# Exploring an antibody interface with a Lysobacter DUF4279 protein

The target is a DUF4279 domain-containing protein from Lysobacter.

Target sequence (residues carry no prefix): MHQGEVYFRIWGDGFDPDLVTERTGLLPTRVARRGHPTPRHSAWVLSSGKIEGELIDVYALSNGLVAQLAEHTGTLRALIQEHDLSAVLQVVLRFSKDPAISMPAVGFESFTVAFLAGIGASIDVDTYQAG

Starting antibody Fv (heavy chain H: and light chain L:, each numbered sequentially): VH: EVQLQQSGPELVKPGASVKMSCKASGYDFIRHFMHWVKQKPGQGLEWIGYILAYDDHAKYNEKFKGKATLTSDKSSSTAYMELSSLASEDSAVYYCARLNLHHGKAYWGQGTLVTVSA VL: NIMMTQSPSSLAVSAGEKVTMSCKSSQSLLLKDLGKNSLAWYQQKPGQSPKLLIYWASTRQSGVPDRFTGSGSGTDFTLTISSVQAEDLAVYYCHQYKRGHTFGGGTKLEIK

Backbone model:
């Protein structure tokens, strides 16, 4: 079985993640709050959740996240610039070693790419072979 | 309809603590910040802090750290504020409010009068 | 922290007159990418809780009469009542919500 997760992460030094929740109305899956000395960064994360299966549909997972986020493009861009934040759409895949299971496709719809570009976000894909 | 019903007036002695409540109805309590605001008699409004029941995280105005403690109960849709080490300057009306100003929404409780008297 | 200063602290006018009151912030309330100012105005009548009148500096809340107008940007904001009615007797507060939350000291409006 493959494992996968797609999440959207906003992070930076010293910002309050509650601002994202307050201004968008979206509840995060998780937050990290800056500590002294660690963690150095605060973060706001909206995740698809961890999925296990023979098929990991990265298009569906990313589309689901972006459907929630896209109406907040202006608010998110303002927060990112006001607080000098970074934003990423993160894909994490752990591939089964079973040769009978096909590898998942990785790709993104034009709507997803346009949203991320509109807020200055990147895409990052981490791939691992299950143990 | 959104309603915030606060607990009744409190008459307390200096040095004591008081815990007041704000019961929310007509909306999803856990999804919205609950703010607390102080108003001394004949004076203006002063922000104390907020709590989000979703994760029980509270944020405070620095002036009220150590004085106010914000908690919530998801099952009863109720927010609480406890004031400790009461002194005469703590005599005020205390409001709870749901403030979603990015969306033009504001709902205020009726206020809880706290009177600190020897 | 963003400081808020209101003026005047009080004023009295006759019904039907125009009233203007000022709110100043120590830092800009403009969210440049949105083109909006994080500034609200409240009305508090005697014995009542505050009531939202204006948000985003100039957007009237639903049900607020047209005689209430919010204006200004950056650090300088104004609430104008074009023709004061008897029911407008209240204290008016501005409120910044860009970073944390700060209320102005209030402007008390009396009707002669």
């Amino acid at each position: 079985m493959h494992q996968g997760e797609v999440y959207f992460r906003i992070w930076g030094d010293g910002f309050d993640p509650d601002l994202v929740t307050e201004r968008t109305g979206l509840l995060p899956t998780r937050v990290a709050r800056r500590g002294h000395p660690t963690p150095r960064h605060s973060a706001w994360v909206l995740s698809s959740g961890k999925i296990e299966g023979e098929l990991i549909d990265v298009y569906a997972l990313s589309n689901g996240l972006v459907a929630q986020l896209a109406e907040h493009t202006g608010t998110l861009r303002a927060l990112i610039q006001e607080h000098d934040l970074s934003a990423v759409l993160q894909v994490v895949l752990r591939f089964s070693k079973d040769p009978a299971i096909s590898m998942p496709a990785v790709g993104f719809e034009s709507f997803t790419v346009a949203f991320l570009a509109g807020i200055g976000a990147s895409i990052d894909v981490d791939t691992y072979q299950a143990g | 309809e959104v309603q915030l019903q606060q607990s009744g007036p409190e008459l307390v002695k200096p040095g004591a603590s008081v815990k007041m409540s704000c019961k929310a109805s007509g909306y999803d309590f856990i999804r919205h910040f609950m703010h607390w605001v102080k108003q001394k008699p004949g004076q203006g409004l002063e922000w104390i802090g907020y709590i989000l029941a979703y994760d029980d995280h509270a944020k405070y105005n620095e002036k009220f750290k150590g004085k106010a403690t914000l908690t919530s109960d998801k099952s009863s849709s109720t927010a609480y504020m406890e004031l400790s080490s009461l002194a005469s300057e703590d005599s005020a009306v205390y409001y709870c409010a749901r403030l979603n100003l990015h969306h033009g929404k504001a709902y205020w409780g009726q206020g809880t009068l706290v009177t600190v008297s020897a | 922290n963003i400081m808020m200063t209101q003026s005047p602290s009080s004023l009295a006018v006759s019904a039907g007159e125009k009233v203007t009151m000022s709110c100043k912030s120590s830092q800009s309330l403009l969210l440049k990418d949105l083109g909006k100012n994080s500034l609200a105005w409240y009305q508090q009548k005697p014995g009542q809780s505050p009531k939202l009148l204006i948000y985003w500096a100039s957007t009237r809340q639903s049900g607020v009469p047209d005689r209430f107008t919010g204006s200004g940007s950056g650090t300088d904001f104004t609430l104008t009542i074009s023709s004061v009615q008897a029911e407008d007797l209240a204290v008016y507060y501005c409120h910044q919500y860009k970073r944390g939350h700060t209320f102005g000291g209030g402007t008390k409006l009396e009707i002669k």

All structures and binding outcomes here are computed predictions, with no experimental measurements behind them.

## 1. What does H:F33W do?

Result: The variant scores far below the starting design, which remains the working design. H:F33, in CDR-H1, rests against D18, T21 and E22 on a target helix. With tryptophan, no reliable binding arrangement is predicted. The larger double ring may not fit where phenylalanine lies against the helix.

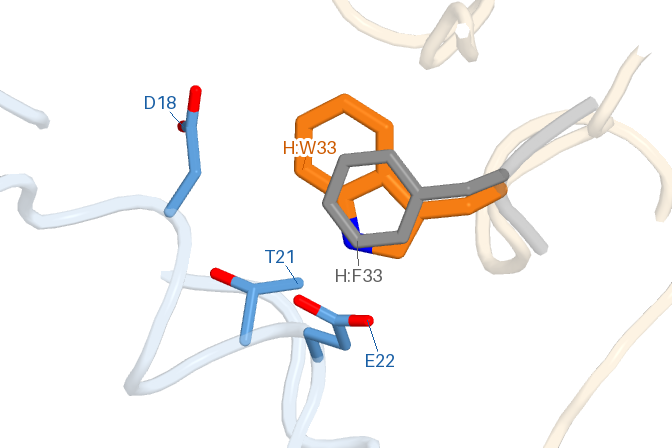
H:F33W beside target D18, T21 and E22, with the old side chain gray, the new one orange and target residues blue. These views use one predicted model apiece and draw its polar contacts as dashes; some don't hold up in repeat predictions, and the text doesn't count them.

## 2. How do H:Y54H and L:K98R fare together?

Result: Predicted binding is improved, and both mutations are kept. In CDR-H2, histidine preserves tyrosine's contact with L27 and its hydrogen bond to the P28 backbone, though it no longer packs against P28. In CDR-L3, arginine retains the backbone hydrogen bond to R23 and adds a salt bridge to E82. L:L31 also settles against R23. Arginine's broad charged tip may reach E82 more readily than lysine does, but neither mutation is tested alone.

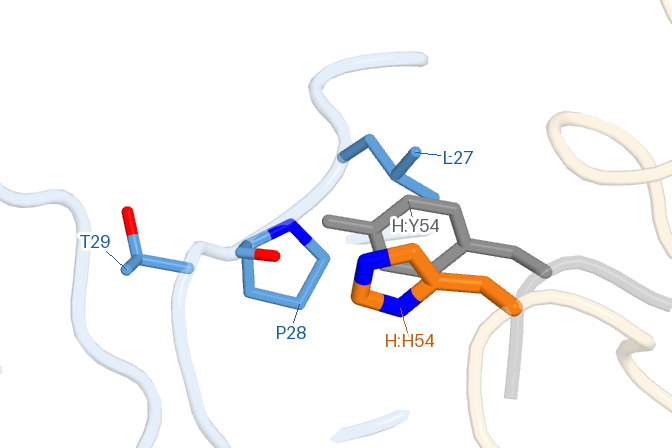
H:Y54H beside target L27, P28 and T29.

## 3. What happens with H:H102F?

Result: This mutation is predicted to improve binding and joins the working design. Histidine at this CDR-H3 position lies against R23, while phenylalanine reaches T75 as well. Its nonpolar ring plausibly suits the arginine's carbon chain and the threonine's methyl group. Elsewhere, L:D33 gains a salt bridge to R77, while L:L31 eases away from R23 and L:L34 from T75.

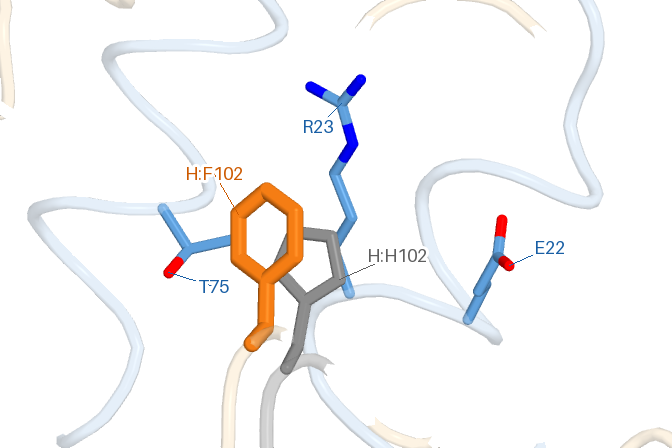
H:H102F with target E22, R23 and T75.

## 4. What follows from H:Y50F, H:F102P and L:L31Y?

Result: Predicted binding is sharply reduced, and all three are dropped. H:Y50F removes the CDR-H2 hydroxyl that bonds to D18. H:F102P trades the ring against R23 and T75 for a backbone-constraining proline, and L:L31Y enlarges a CDR-L1 residue that only grazes R23 and E82. The complex cannot be modelled with confidence, and any of these changes could be responsible.

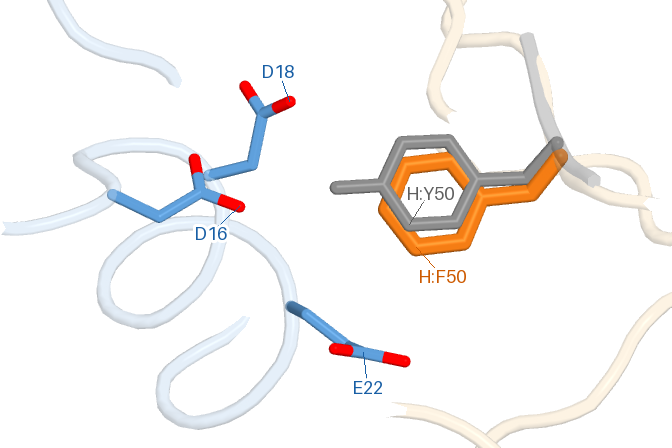
H:Y50F, overlaid on the earlier design's pose, near target D16, D18 and E22.

## 5. How does H:F33V with H:D55E compare?

Result: The pair scores far below the working design and is set aside. Valine removes the ring that covers D18, T21 and E22. Glutamate lengthens a CDR-H2 side chain that pairs with target R33 but also sits near the like-charged D18. No dependable pose emerges, so lost packing and a displaced charge are both possible causes.

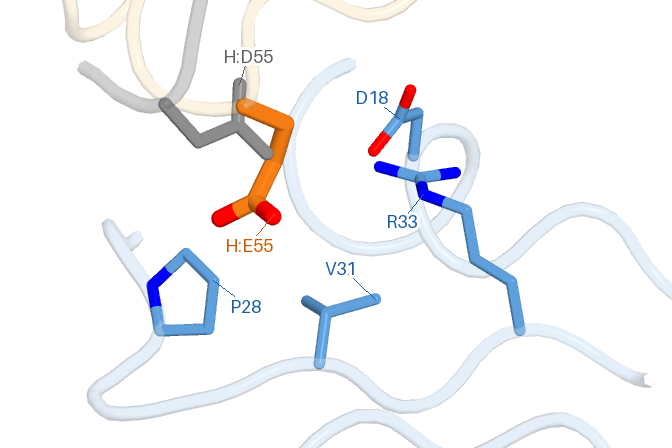
H:D55E among target D18, P28, V31 and R33.

## 6. What is the effect of H:K59P?

Result: It is predicted to destabilize the complex greatly, so lysine stays. H:K59, in CDR-H2, forms a salt bridge with D16, whereas proline merely brushes D18. L:D33 also loses its packing and charge pairing with R77. The missing positive charge probably matters, although proline may distort the backbone too.

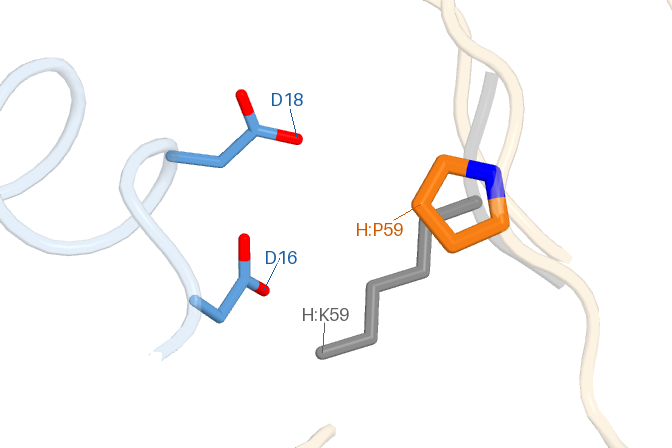
H:K59P near target D16 and D18.

## 7. What do H:F33D and H:L52T do together?

Result: They are predicted to impair binding severely, and neither is kept. Aspartate replaces the phenylalanine ring with a negative charge beside D18 and E22, where repulsion is plausible. H:L52, in CDR-H2, has only glancing contact with T21 and L27 beforehand. The variant has no trustworthy pose, and threonine's share in the loss is unknown.

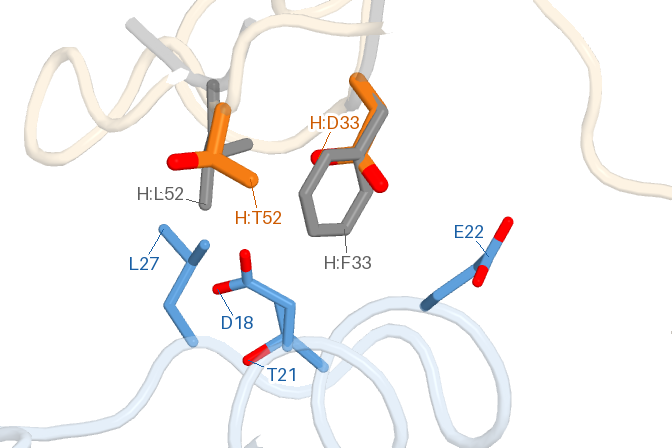
H:F33D and H:L52T, overlaid on the earlier design's pose, with target D18, T21, E22 and L27.

## 8. How do H:H57D and L:D33F fare?

Result: The variant scores far below the working design and is discarded. H:H57, in CDR-H2, lies against target R33 and hydrogen-bonds to it. L:D33, in CDR-L1, touches A78 and pairs with R77. The mutations remove a ring from the first site and a charge from the second. Either could hurt, but the modelled complex is too uncertain to show new contacts.

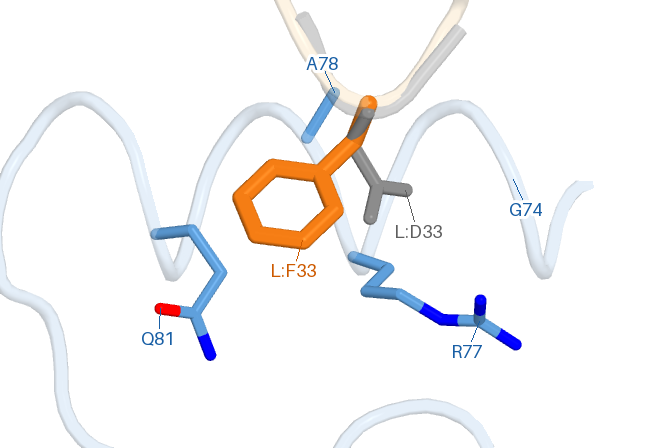
L:D33F beside target G74, R77, A78 and Q81.

## 9. What does H:F102Y change?

Result: Predicted binding is reduced, and phenylalanine remains. Tyrosine still lies against R23 and adds a hydrogen bond to it, but gives up T75. L:L31 regains contact with R23, while L:D33 loses its packing and salt bridge with R77. Both histidine and tyrosine miss T75 here, suggesting that a wholly nonpolar ring is worth more than an extra hydrogen bond.

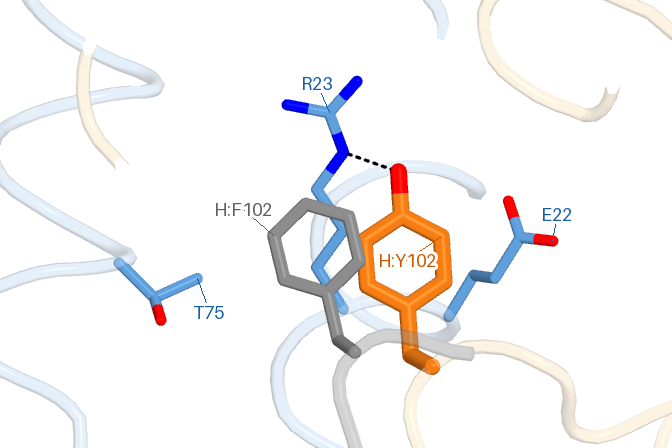
H:F102Y with target E22, R23 and T75.

## 10. What happens with H:F33N, H:H57W and L:D33Y?

Result: Together they are predicted to destabilize the complex severely, and none carries forward. A small amide replaces the ring against D18, T21 and E22, a bulkier ring replaces the histidine at target R33, and a neutral tyrosine replaces the acid facing R77. No convincing pose is found, and the three effects cannot be separated.

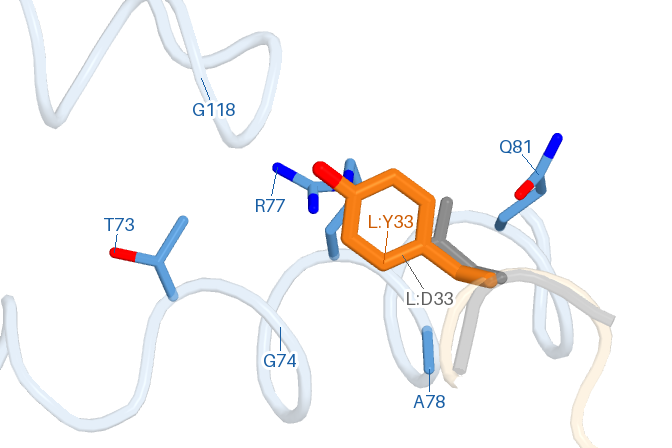
L:D33Y, overlaid on the earlier design's pose, near target G74, R77, A78 and Q81.

## 11. How does H:Y50F with L:D33E compare?

Result: This pair scores below the working design and is not adopted. H:F50 still touches D18 but cannot hydrogen-bond to it. L:E33 keeps aspartate's contacts with R77 and A78, including the R77 salt bridge, and extends to Q81. H:D55 also no longer sits close to the like-charged D18. The lost hydroxyl is the likelier cost, though this variant does not isolate it.

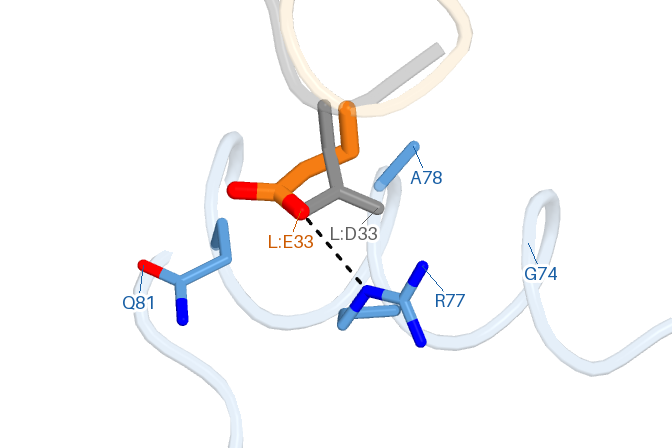
L:D33E beside target G74, R77, A78 and Q81.

## 12. What follows from H:H103F and L:S38F?

Result: They are predicted to stabilize the complex, and both enter the working design. In CDR-H3, H:H103 only skims R23, T24 and G25, whereas phenylalanine packs against that stretch. In CDR-L1, a serine with no lasting target contact gives way to a ring against R23. The added packing from one or both rings seems to outweigh the losses: L:D33 parts from R77, breaking their salt bridge, and L:L34 leaves G74.

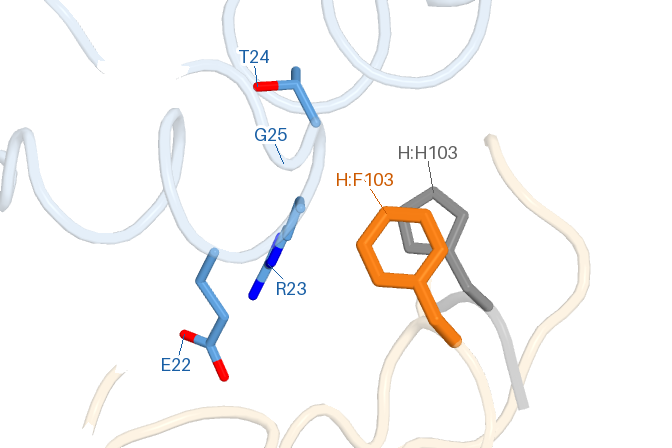
H:H103F with target E22, R23, T24 and G25.

## 13. What is the effect of H:K59E?

Result: Predicted binding is greatly reduced, and the mutation is dropped. The lysine that pairs with D16 becomes an acid likely to repel it, and the antibody can no longer be placed reliably. Together with the proline variant, this suggests that a positive charge is important here.

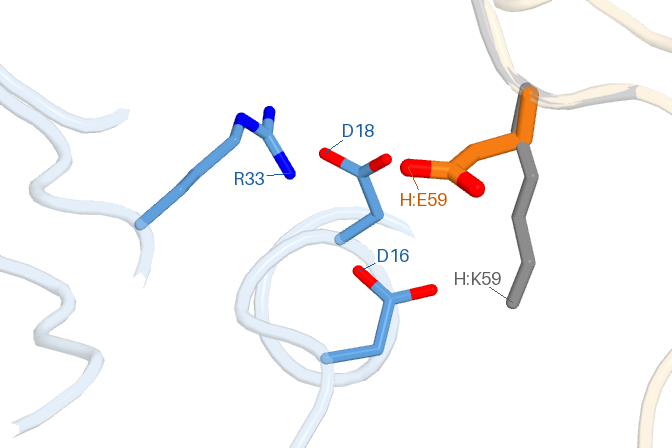
H:K59E, overlaid on the earlier design's pose, near target D16, D18 and R33.

## 14. What do L:D33N and L:F38H do together?

Result: The pair is predicted to impair binding, so the working design stands. Asparagine keeps aspartate's contact with A78 and adds packing and a hydrogen bond at Q81. Histidine, however, loses phenylalanine's hold on R23 and finds no stable replacement. That loss may outweigh the new bond, although removing the charge of L:D33 could also contribute.

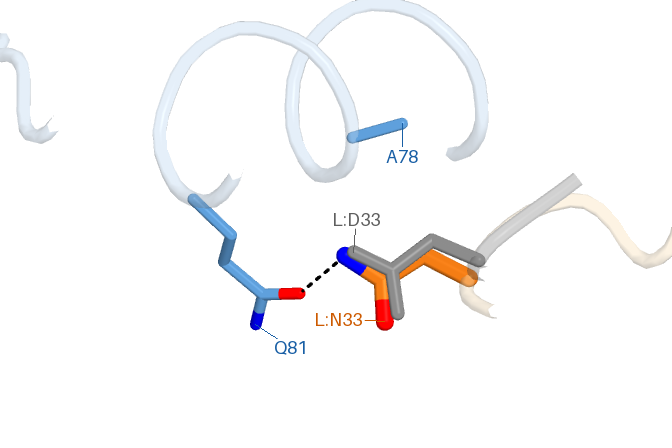
L:D33N beside target A78 and Q81.

## 15. How do H:K105E, L:L31D and L:D33E fare?

Result: The variant scores above the working design and replaces it. Where L:D33 touches only A78, the longer glutamate also reaches R77 and restores the salt bridge. H:N100 gains a hydrogen bond to the E22 backbone.

The contacts do not explain any benefit from the other mutations. Position H:105, in CDR-H3, has no persistent target contact before or after, and L:L31D exchanges packing against E82 for a nearby like charge. Credit therefore belongs to the combination.

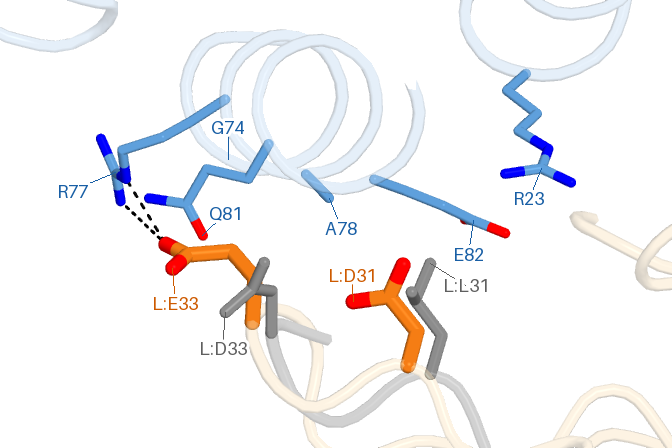
L:D33E and L:L31D with target R23, R77, A78, Q81 and E82.

## 16. What does H:F33K do?

Result: It is predicted to impair binding severely and is not kept. Lysine might seem a natural partner for D18 and E22, yet it yields no credible pose. Phenylalanine's flat fit against these residues and T21 appears to matter more than complementary charge.

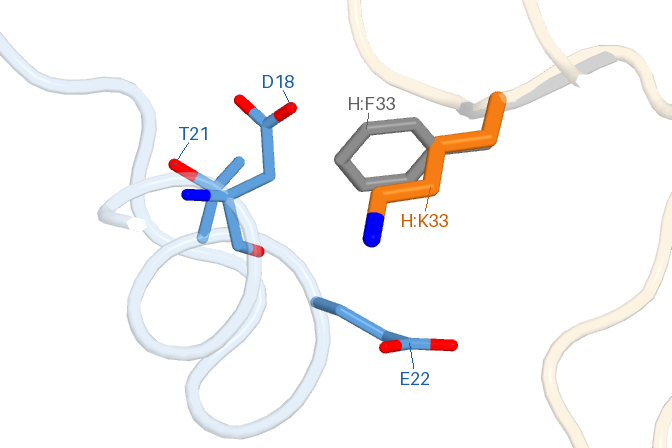
H:F33K, overlaid on the earlier design's pose, beside target D18, T21 and E22.

## 17. What happens with H:R31L and H:F102Y?

Result: The variant scores far below the working design and is set aside. H:R31, in CDR-H1, touches L27 and hydrogen-bonds to the G25 backbone, while H:F102 lies against R23 and T75. After mutation, the antibody is modelled in a different pose. H:L31 meets S48 and L61 and makes a backbone hydrogen bond to Q68, and H:Y102 meets A70 and F111. These contacts probably reflect a weakened fit at the original site. Tyrosine is unfavorable alone in variant 9, but leucine's own effect is untested.

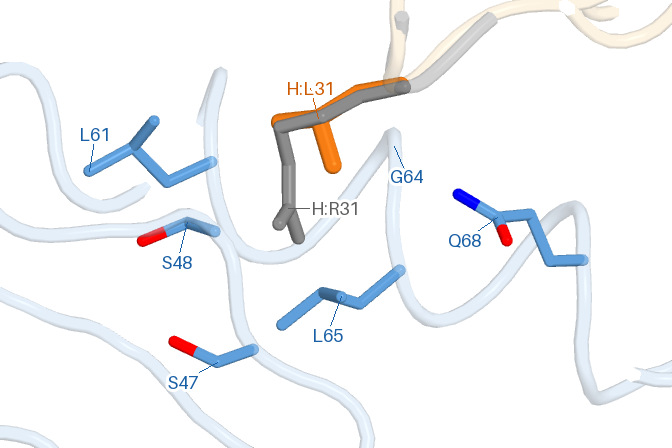
H:R31L, with the old binder overlaid on the new pose, near target S48, L61 and Q68.

## What does this target want from a binder?

The best design overall is variant 15, which scores far above the start and has a confidently predicted interface. It carries H:Y54H, H:H102F, H:H103F, H:K105E, L:L31D, L:D33E, L:S38F and L:K98R.

Final sequence: VH: EVQLQQSGPELVKPGASVKMSCKASGYDFIRHFMHWVKQKPGQGLEWIGYILAHDDHAKYNEKFKGKATLTSDKSSSTAYMELSSLASEDSAVYYCARLNLFFGEAYWGQGTLVTVSA VL: NIMMTQSPSSLAVSAGEKVTMSCKSSQSLLDKELGKNFLAWYQQKPGQSPKLLIYWASTRQSGVPDRFTGSGSGTDFTLTISSVQAEDLAVYYCHQYRRGHTFGGGTKLEIK

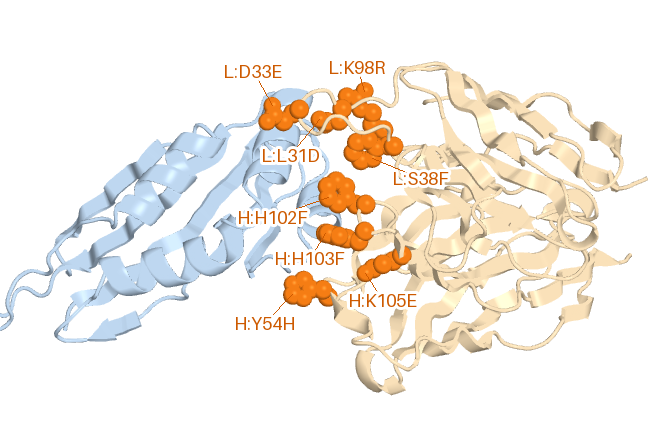
The whole final complex, with the target pale blue, the binder pale orange and side chains that differ from the start as orange spheres.

Along the acidic stretch from D16 to E22, the predictions favor phenylalanine at H:33, a positive charge at H:59 and probably the hydroxyl of H:Y50, which bonds to D16 and D18 in the final model. On the neighboring target loops, H:R31 and H:H54 touch L27 and supply hydrogen bonds to the backbone, while H:D55 and H:H57 engage R33.

Around R23, they favor nonpolar aromatic rings at H:102, H:103 and L:38. Only the first is supported by single mutations. On the helix bearing R77 and E82, they favor long side chains of opposite charge, with L:E33 facing R77 and L:R98, joined by L:R99, facing E82. L:E33 and L:R98 each arrive alongside other mutations, so their individual value is less certain.

The predictions argue against replacing H:F33, even with a larger ring or a complementary charge, against proline or an acid at H:59, and against a more polar ring at H:102.